Target, a competence protein: MKPSILPHYDINRHTLAIMPAYHTDYETIVYENHQIYYVAESSMSIIKRACIEGGATYDGRRTAVSEITRAQSKVPIPIDTMDQIYTFPTHSPTKLECSWLFYHHIRTFMPDPDHPAKTIITFRNSIQLTIDATYATIERQIQRTSYCILRLTYRPYKIEQVMRQIDYSPVHY

Starting minibinder: MSREEVKELYKEAFAARAAAIYLYNVVKGAAAGNPSEETERILEKLKEFSSEMEKVIDILEEMLE

Here is the predicted structure of the unmutated complex.
């Protein structure tokens, strides 16, 4: 019996991880708190659409966070700062093995004792996933994302107010 | 508490947890794998704070559901 395949997936507050499927019929496996989805859509397409729905393009978000964190690659992405949805990639997003992890769902992580180049992520709901990235990589991505959250939380309020004032009265009266 | 007050508290709790995690990583990196007893106590306290903040976040999420 084949799993049901979604043509698209919308990131939400319950999204834990978006992982490569390595399957002929679907591109992506998405883990939520209580269910797993098999998705025809690529992970990058899912991320890009979520960025637009959150009010800015992926490229715009990547550029801003790259400047804030000084990250040149594997740049964390704030999907929705109002709902506290932050994600980070485990590899360059162009790599086949790239997974996207959702910061606030991660409780702990440890090296996989059987595979030293892999990391076991324990989520807040106690689910565990083995990620094809080193402990050092995950630790660095968590640090970068934490910093990103802090910078956006404590500085963006002033910037958000200015940007929401884009609804200004027309300039030429 | 109003829903709007809960949302604001959630945002602050989220940032507090992120701050503890960030500080943990900074302190751990500075120790370079050889922390003093004092540094180990700081790391432990940051982990404890992070864990307790996670519990606060759990409650706030339930209130927003």
């Amino acid at each position: 019996m084949k799993p049901s395949i979604l043509p698209h997936y919308d990131i939400n507050r319950h999204t834990l991880a978006i992982m490569p499927a390595y399957h002929t019929d679907y591109e992506t496996i998405v883990y939520e708190n209580h269910q797993i989805y098999y998705v025809a859509e690529s992970s990058m397409s899912i991320i890009k659409r979520a960025c637009i729905e959150g009010g800015a393009t992926y490229d715009g978000r990547r550029t801003a966070v790259s400047e804030i964190t000084r990250a040149q690659s594997k740049v964390p992405i704030p999907i929705d700062t109002m709902d506290q949805i932050y994600t980070f990639p485990t590899h360059s997003p162009t790599k086949l093995e790239c997974s996207w992890l959702f910061y606030h769902h991660i409780r702990t992580f440890m090296p996989d004792p059987d595979h030293p180049a892999k990391t076991i992520i324990t989520f807040r709901n106690s689910i565990q996933l083995t990620i094809d990235a080193t402990y050092a990589t995950i630790e660095r991505q968590i640090q970068r994302t934490s910093y990103c959250i802090l910078r956006l939380t404590y500085r963006p309020y002033k910037i958000e107010q200015v940007m929401r004032q884009i609804d200004y009265s027309p300039v030429h009266y | 508490m109003s829903r709007e007050e809960v949302k604001e508290l959630y945002k602050e709790a989220f940032a507090a947890r992120a701050a503890a995690i960030y500080l943990y990583n900074v302190v751990k990196g500075a120790a370079a794998g050889n922390p003093s007893e004092e540094t180990e106590r700081i790391l432990e306290k940051l982990k404890e704070f992070s864990s307790e903040m996670e519990k606060v976040i759990d409650i706030l999420e339930e209130m927003l559901e």

The site combines a target helix, running through Glu139 to Tyr154, with neighbouring strand and loop residues, including Gln84, Arg107 and Arg124. The binder's first helix lies along the target helix, while its second presents acidic side chains to the two arginines. All structures and effects on binding here are computational predictions, not measurements. Each candidate is compared with the parent sequence, the best design up to that point.

If the binder is edited by Ile57→Met, it is predicted to bind more strongly. On the second helix, isoleucine only grazes the target's Arg124, whereas methionine packs against it, probably because its longer, flexible side chain reaches further. Met57 enters the parent sequence.

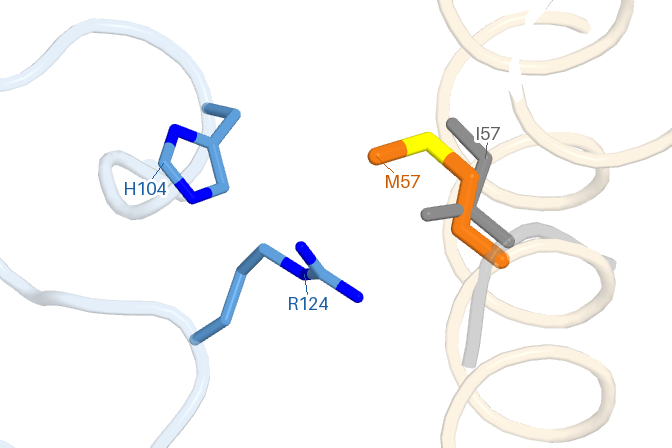
Ile57→Met beside target His104 and Arg124, with the old side chain gray, the new one orange and target residues blue. Each close-up shows one of several predicted models, with close polar atoms joined by dashes; some don't hold up in repeat predictions, and the text doesn't count them.

Here Thr39→Ile is examined, and predicted binding is essentially unaffected. Neither side chain at this second-helix position keeps contact with the target, so the added hydrophobic surface has no evident partner. The edit is dropped.

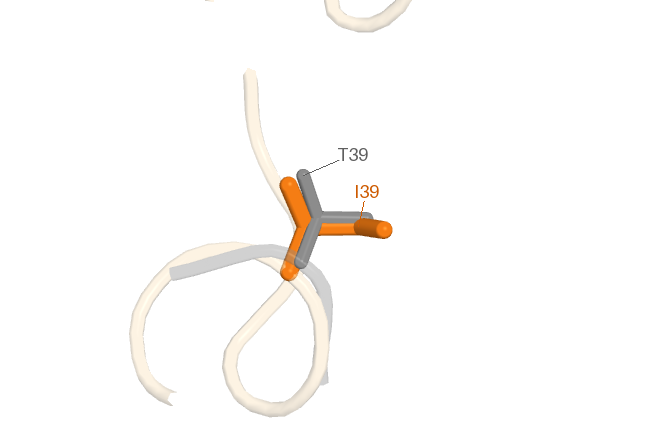
Thr39→Ile, with no target residue near enough to draw.

Against the target, Arg17→His + Asp58→Pro makes for a far worse predicted binder and is discarded. His17 loses arginine's hydrogen bond to the backbone of target Ile106, and Pro58 loses the salt bridge to target Arg124. Binder Glu54 also parts from target Arg107. Proline may distort the second helix too, but the two edits' effects cannot be separated.

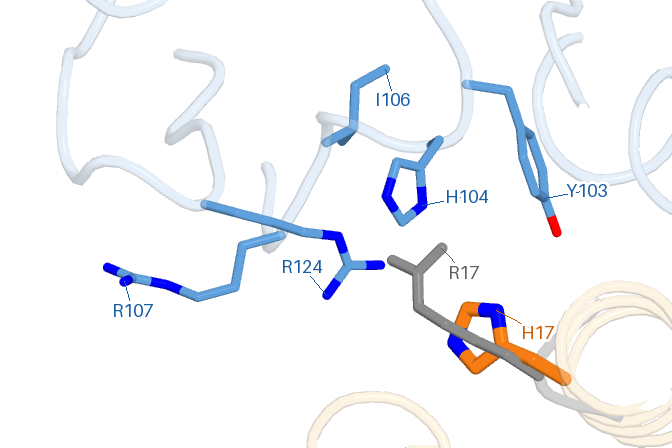
Arg17→His near target Tyr103, Ile106 and Arg124.

Computed for Ala18→Trp + Ile21→Ser: much weaker binding. Binder Ala18 sits against target Tyr103 and Ile149, with Ile21 lightly touching the site nearby. The candidate adopts a different pose, placing Trp18 against target Phe109, Glu139, Ile142 and Gln143, and Ser21 against Gln143. The indole probably cannot fit where the methyl did, though serine may contribute. The parent sequence stands.

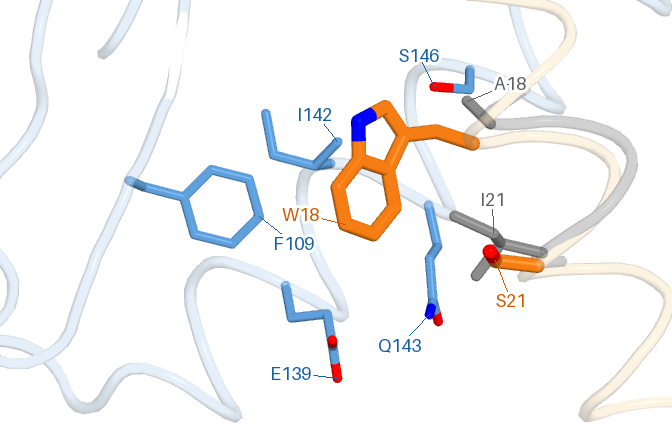
Ala18→Trp + Ile21→Ser near target Phe109, Ile142 and Gln143, with the old binder laid onto the new pose.

With Glu12→Lys + Ser36→Thr, the binder is expected to bind about as strongly as before. Position 12 gives up only a glancing contact with target Tyr154, and loop position 36 has no lasting contact either way. That may explain why even a charge reversal passes unnoticed. Neither edit is kept.

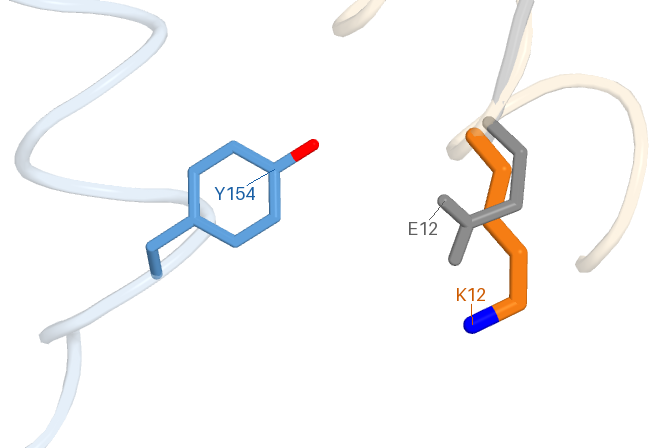
Glu12→Lys beside target Tyr154.

Here the candidate is Tyr22→Met + Glu54→Tyr, and modelled binding is diminished. Met22 still meets target Tyr147 and Leu150 but trades Gln143 for Ser146. Tyr54 hydrogen-bonds to the target backbone at His105 and Arg124, yet the salt bridge to Arg107 disappears, as does binder Met57's packing on Arg124. The new contacts apparently do not repay these losses, and the pair is dropped.

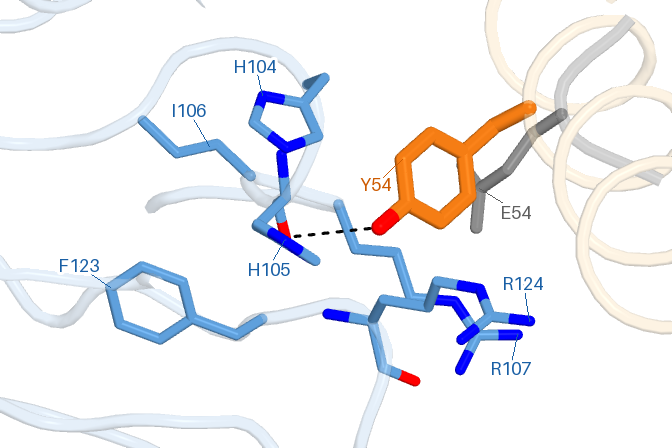
Glu54→Tyr among target His105, Arg107 and Arg124.

Ala18→Ile makes for a far worse binder in the prediction and is rejected. Alanine nestles against target Tyr103 and Ile149, while the isoleucine candidate has no reliable placement from which to read contacts. Together with the tryptophan result, this suggests that position 18 has little room to spare.

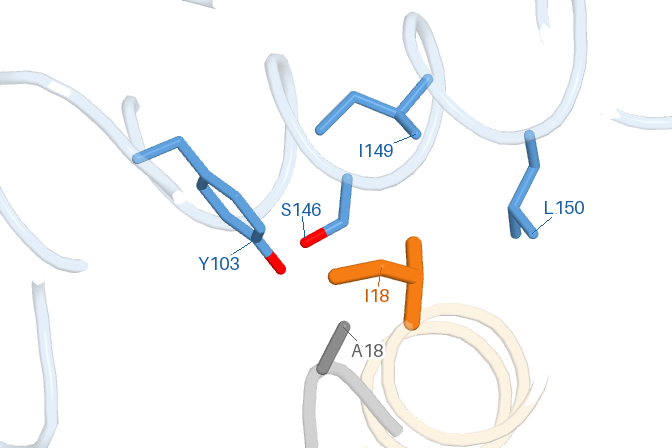
Ala18→Ile with target Tyr103, Ser146, Ile149 and Leu150.

Computed for Asn25→Leu + Lys28→Thr: tighter binding. Late in the first helix, Asn25 packs only against target Gln143, whereas leucine also reaches Glu139 and Ile142. Thr28 gives up lysine's salt bridge to target Glu139 and makes no lasting contact. Broader nonpolar packing plausibly outweighs the lost charge pair, although neither edit is tested alone. Both join the parent sequence.

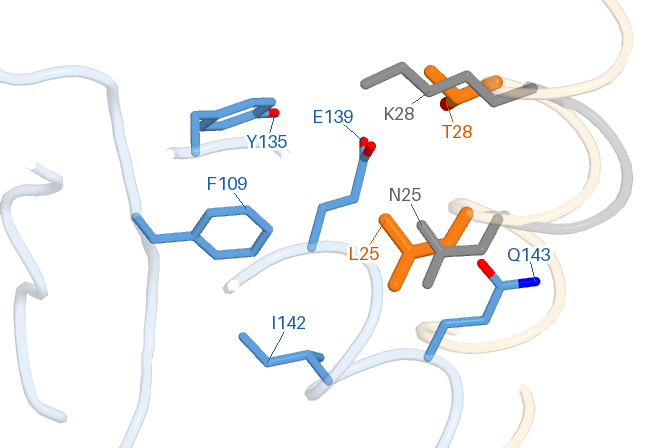
Asn25→Leu + Lys28→Thr near target Tyr135, Glu139, Ile142 and Gln143.

If the binder takes Lys11→His, it is predicted to bind about as strongly. Lysine brushes target Gln84 and Thr153, while histidine hydrogen-bonds to the first and rests on the second. These closer contacts bring no clear benefit, perhaps because polar groups at the edge are equally well served by water. Lys11 stays.

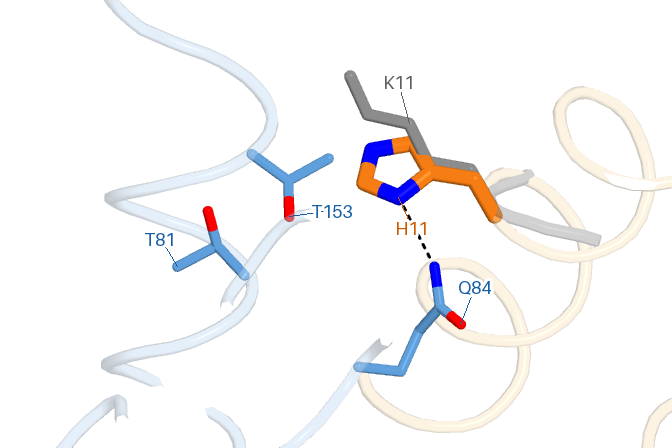
Lys11→His with target Thr81, Gln84 and Thr153.

Here Phe14→Trp + Ile21→Leu is examined, and predicted binding is sharply diminished. Binder Phe14 lies among target Gln84, Tyr86, Tyr103, His104 and Ile149. Tryptophan keeps these neighbours except Tyr103, while Leu21 packs more closely than isoleucine on target Tyr103 and Ile142. The contacts hardly explain so large a drop, though the bigger ring may fit poorly. Neither edit is kept.

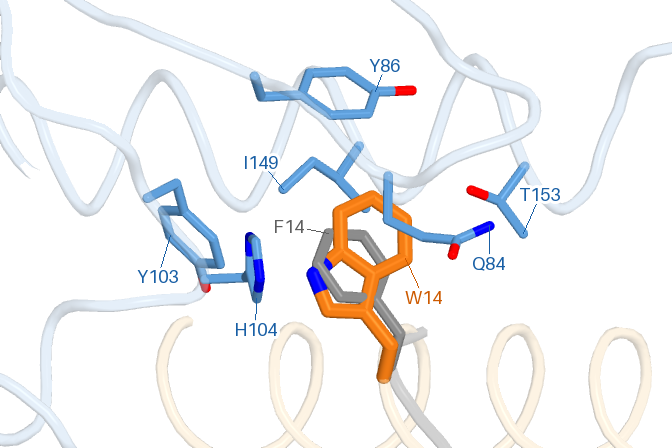
Phe14→Trp among target Gln84, Tyr86, Tyr103, His104 and Ile149.

Against the target, Asp58→Glu makes for an essentially unchanged binder in the model. The longer acid moves its salt bridge from target Arg124 to Arg107, and binder Met57 loses its packing on Arg124. The exchange seems to balance out, and the parent sequence stands.

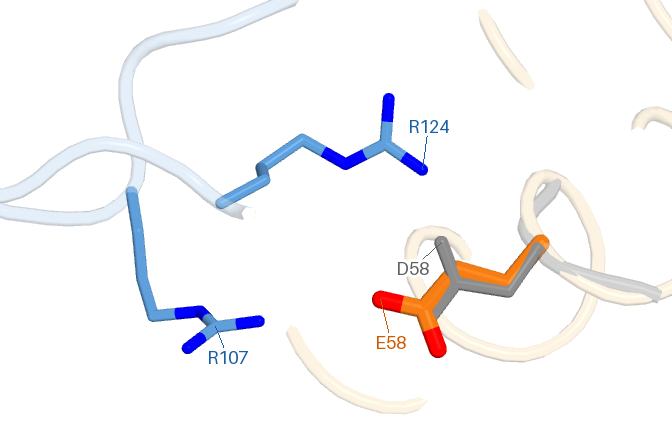
Asp58→Glu with target Arg107 and Arg124.

Computed for Lys11→Gln + Met57→Ile: weaker binding. Gln11 settles against target Thr153, but Ile57 only skims target His104 and Arg124. Since methionine was favored on its own earlier, its removal is the likelier cause. The pair is set aside.

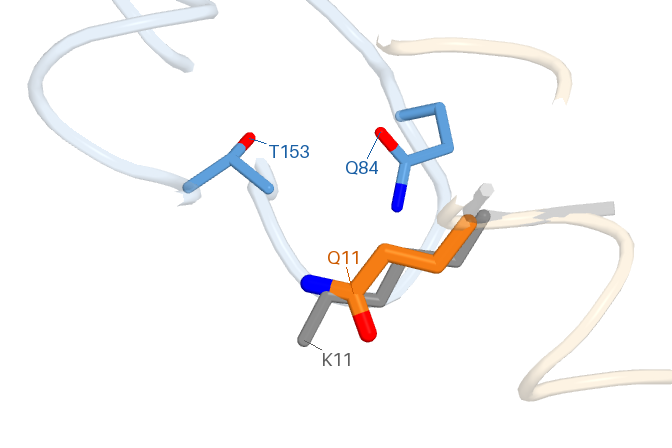
Lys11→Gln beside target Gln84 and Thr153.

If edited by Tyr22→Gln + Leu25→Ser, the binder is expected to bind far less strongly. Gln22 hydrogen-bonds to target Gln143 and still meets Tyr147 and Leu150, but lacks the broad aromatic face. Ser25 keeps target Gln143 while losing Glu139 and Ile142. Smaller polar side chains probably bury too little of the target helix, and neither is adopted.

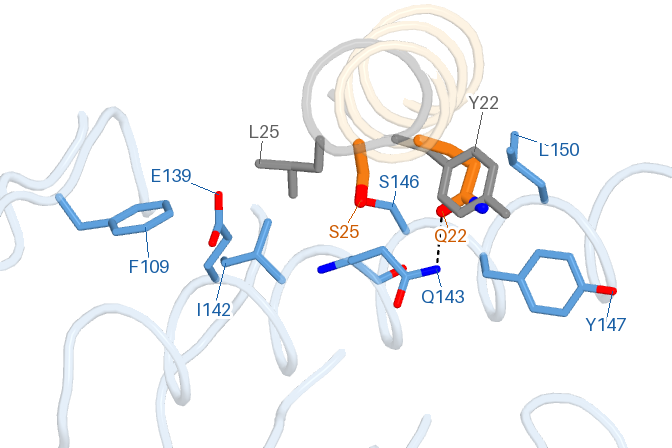
Tyr22→Gln + Leu25→Ser along target Glu139, Ile142, Gln143, Tyr147 and Leu150.

Here the edits are Leu25→Phe + Met57→Ile, and computed binding is diminished. Phe25 retains leucine's partners and adds target Phe109, while position 57 again loosens its hold on target Arg124. Losing methionine could account for the decline, so phenylalanine's own effect remains open. The parent sequence is unchanged.

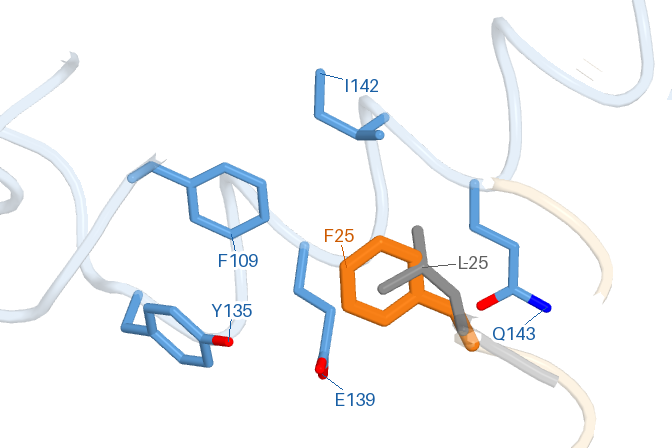
Leu25→Phe near target Phe109, Glu139, Ile142 and Gln143.

Ala15→Glu + Glu54→Tyr makes for a much worse predicted binder and is discarded. Glu15 exchanges alanine's contact with target Tyr154 for packing on Thr153 and a salt bridge to Lys158. Tyr54 again gains backbone hydrogen bonds, while the salt bridge to target Arg107 and Met57's packing on target Arg124 vanish. The repeated pattern casts suspicion on Tyr54 without isolating it.

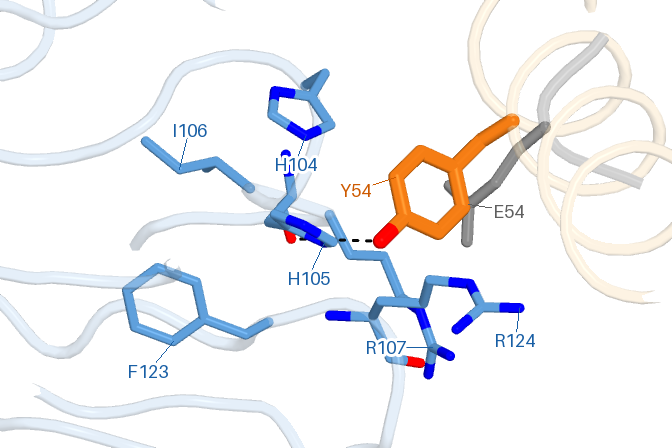
Glu54→Tyr beside target His105, Arg107 and Arg124.

Computed for Ile21→Tyr: weaker binding. Isoleucine lightly touches target Tyr103, Ile142 and Ser146. Tyrosine presses on target Phe109 and Ile142 and hydrogen-bonds to the Arg107 backbone, but binder Leu25 loses contact with target Glu139. The large ring may disturb neighbouring packing, and Ile21 stays.

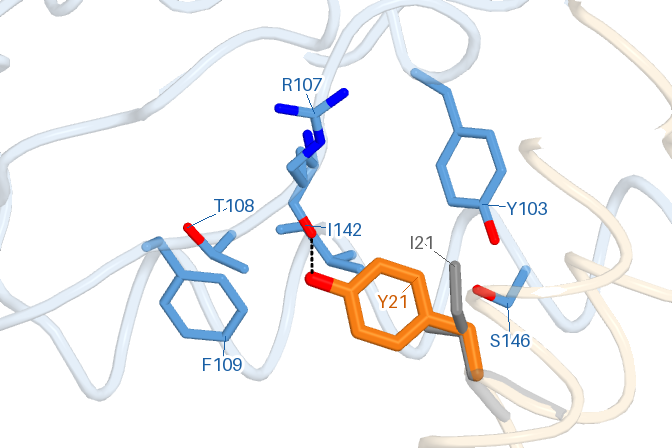
Ile21→Tyr among target Tyr103, Arg107, Phe109 and Ile142.

If the binder carries Phe14→Pro + Ala15→Leu, it is predicted to bind less strongly. Pro14 loses the ring's contacts with target Tyr86, Tyr103 and Ile149, and binder Tyr10 leaves target Gln84. Leu15 adds target Thr153 alongside Tyr154, apparently too little to offset the missing ring and a possible helix kink. Both edits are dropped.

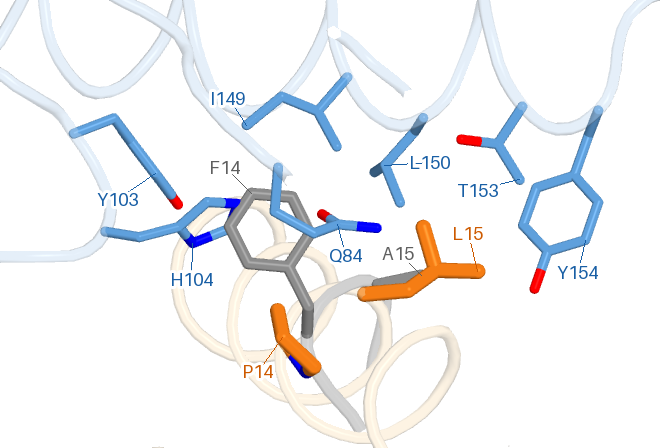
Phe14→Pro + Ala15→Leu near target Gln84, His104, Thr153 and Tyr154.

Here Ala15→Val + Asp58→Thr is examined, and predicted binding is enhanced. Valine covers target Thr153 as well as Tyr154, while Thr58 replaces the salt bridge to target Arg124 with a hydrogen bond. A little more nonpolar bulk, with a polar link preserved, may explain the gain, though neither edit can be credited alone. Both are carried forward.

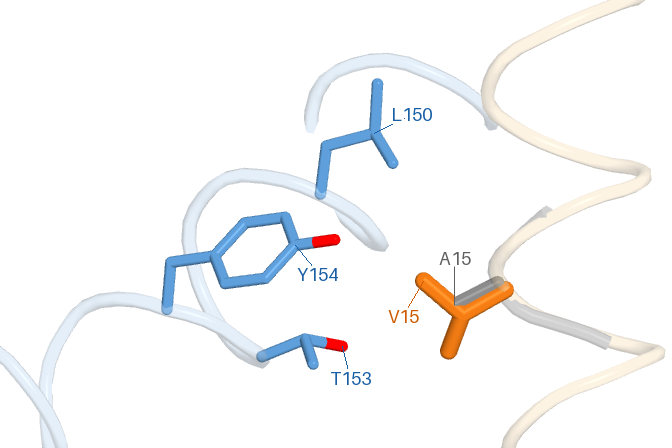
Ala15→Val with target Leu150, Thr153 and Tyr154.

The best design overall carries Ala15→Val + Asn25→Leu + Lys28→Thr + Ile57→Met + Asp58→Thr. It is predicted to bind far better than the starting binder, with a confidently modelled interface.

Final sequence: MSREEVKELYKEAFVARAAAIYLYLVVTGAAAGNPSEETERILEKLKEFSSEMEKVMTILEEMLE

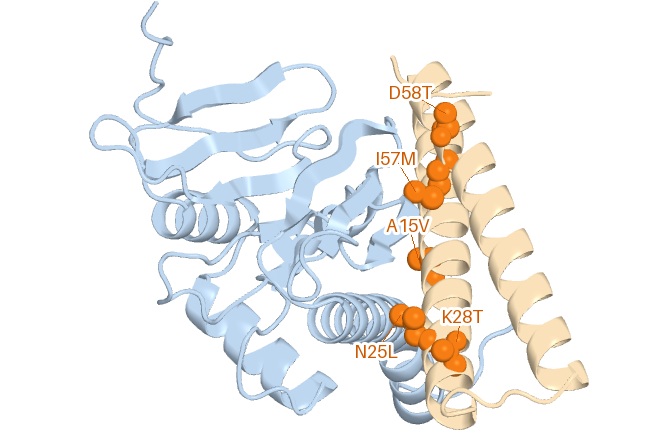
The whole final complex, with the target pale blue, the binder pale orange and side chains that differ from the start as orange spheres.

The predictions favor a closely fitted, largely nonpolar face on the binder's first helix. Aromatic Phe14 sits by target Tyr86 and Tyr103, and Tyr22 spans the target helix from Gln143 to Leu150, with a small Ala18 between them. Medium aliphatic side chains suit positions 15, 21 and 25, and Arg17 supplies a hydrogen bond to the target backbone. On the second helix, the favored arrangement is an acidic Glu54 facing target Arg107, with flexible Met57, polar Thr58 and acidic Glu61 around target Arg124.

The same predictions argue against bulk at binder position 18, tyrosine at 21 and isoleucine at 57. On the weaker evidence of paired edits, they also disfavor helix prolines, tryptophan at 14, tyrosine at 54 and smaller polar residues at 22 and 25. An extra hydrogen bond or salt bridge appears to be worth little here when it costs existing packing.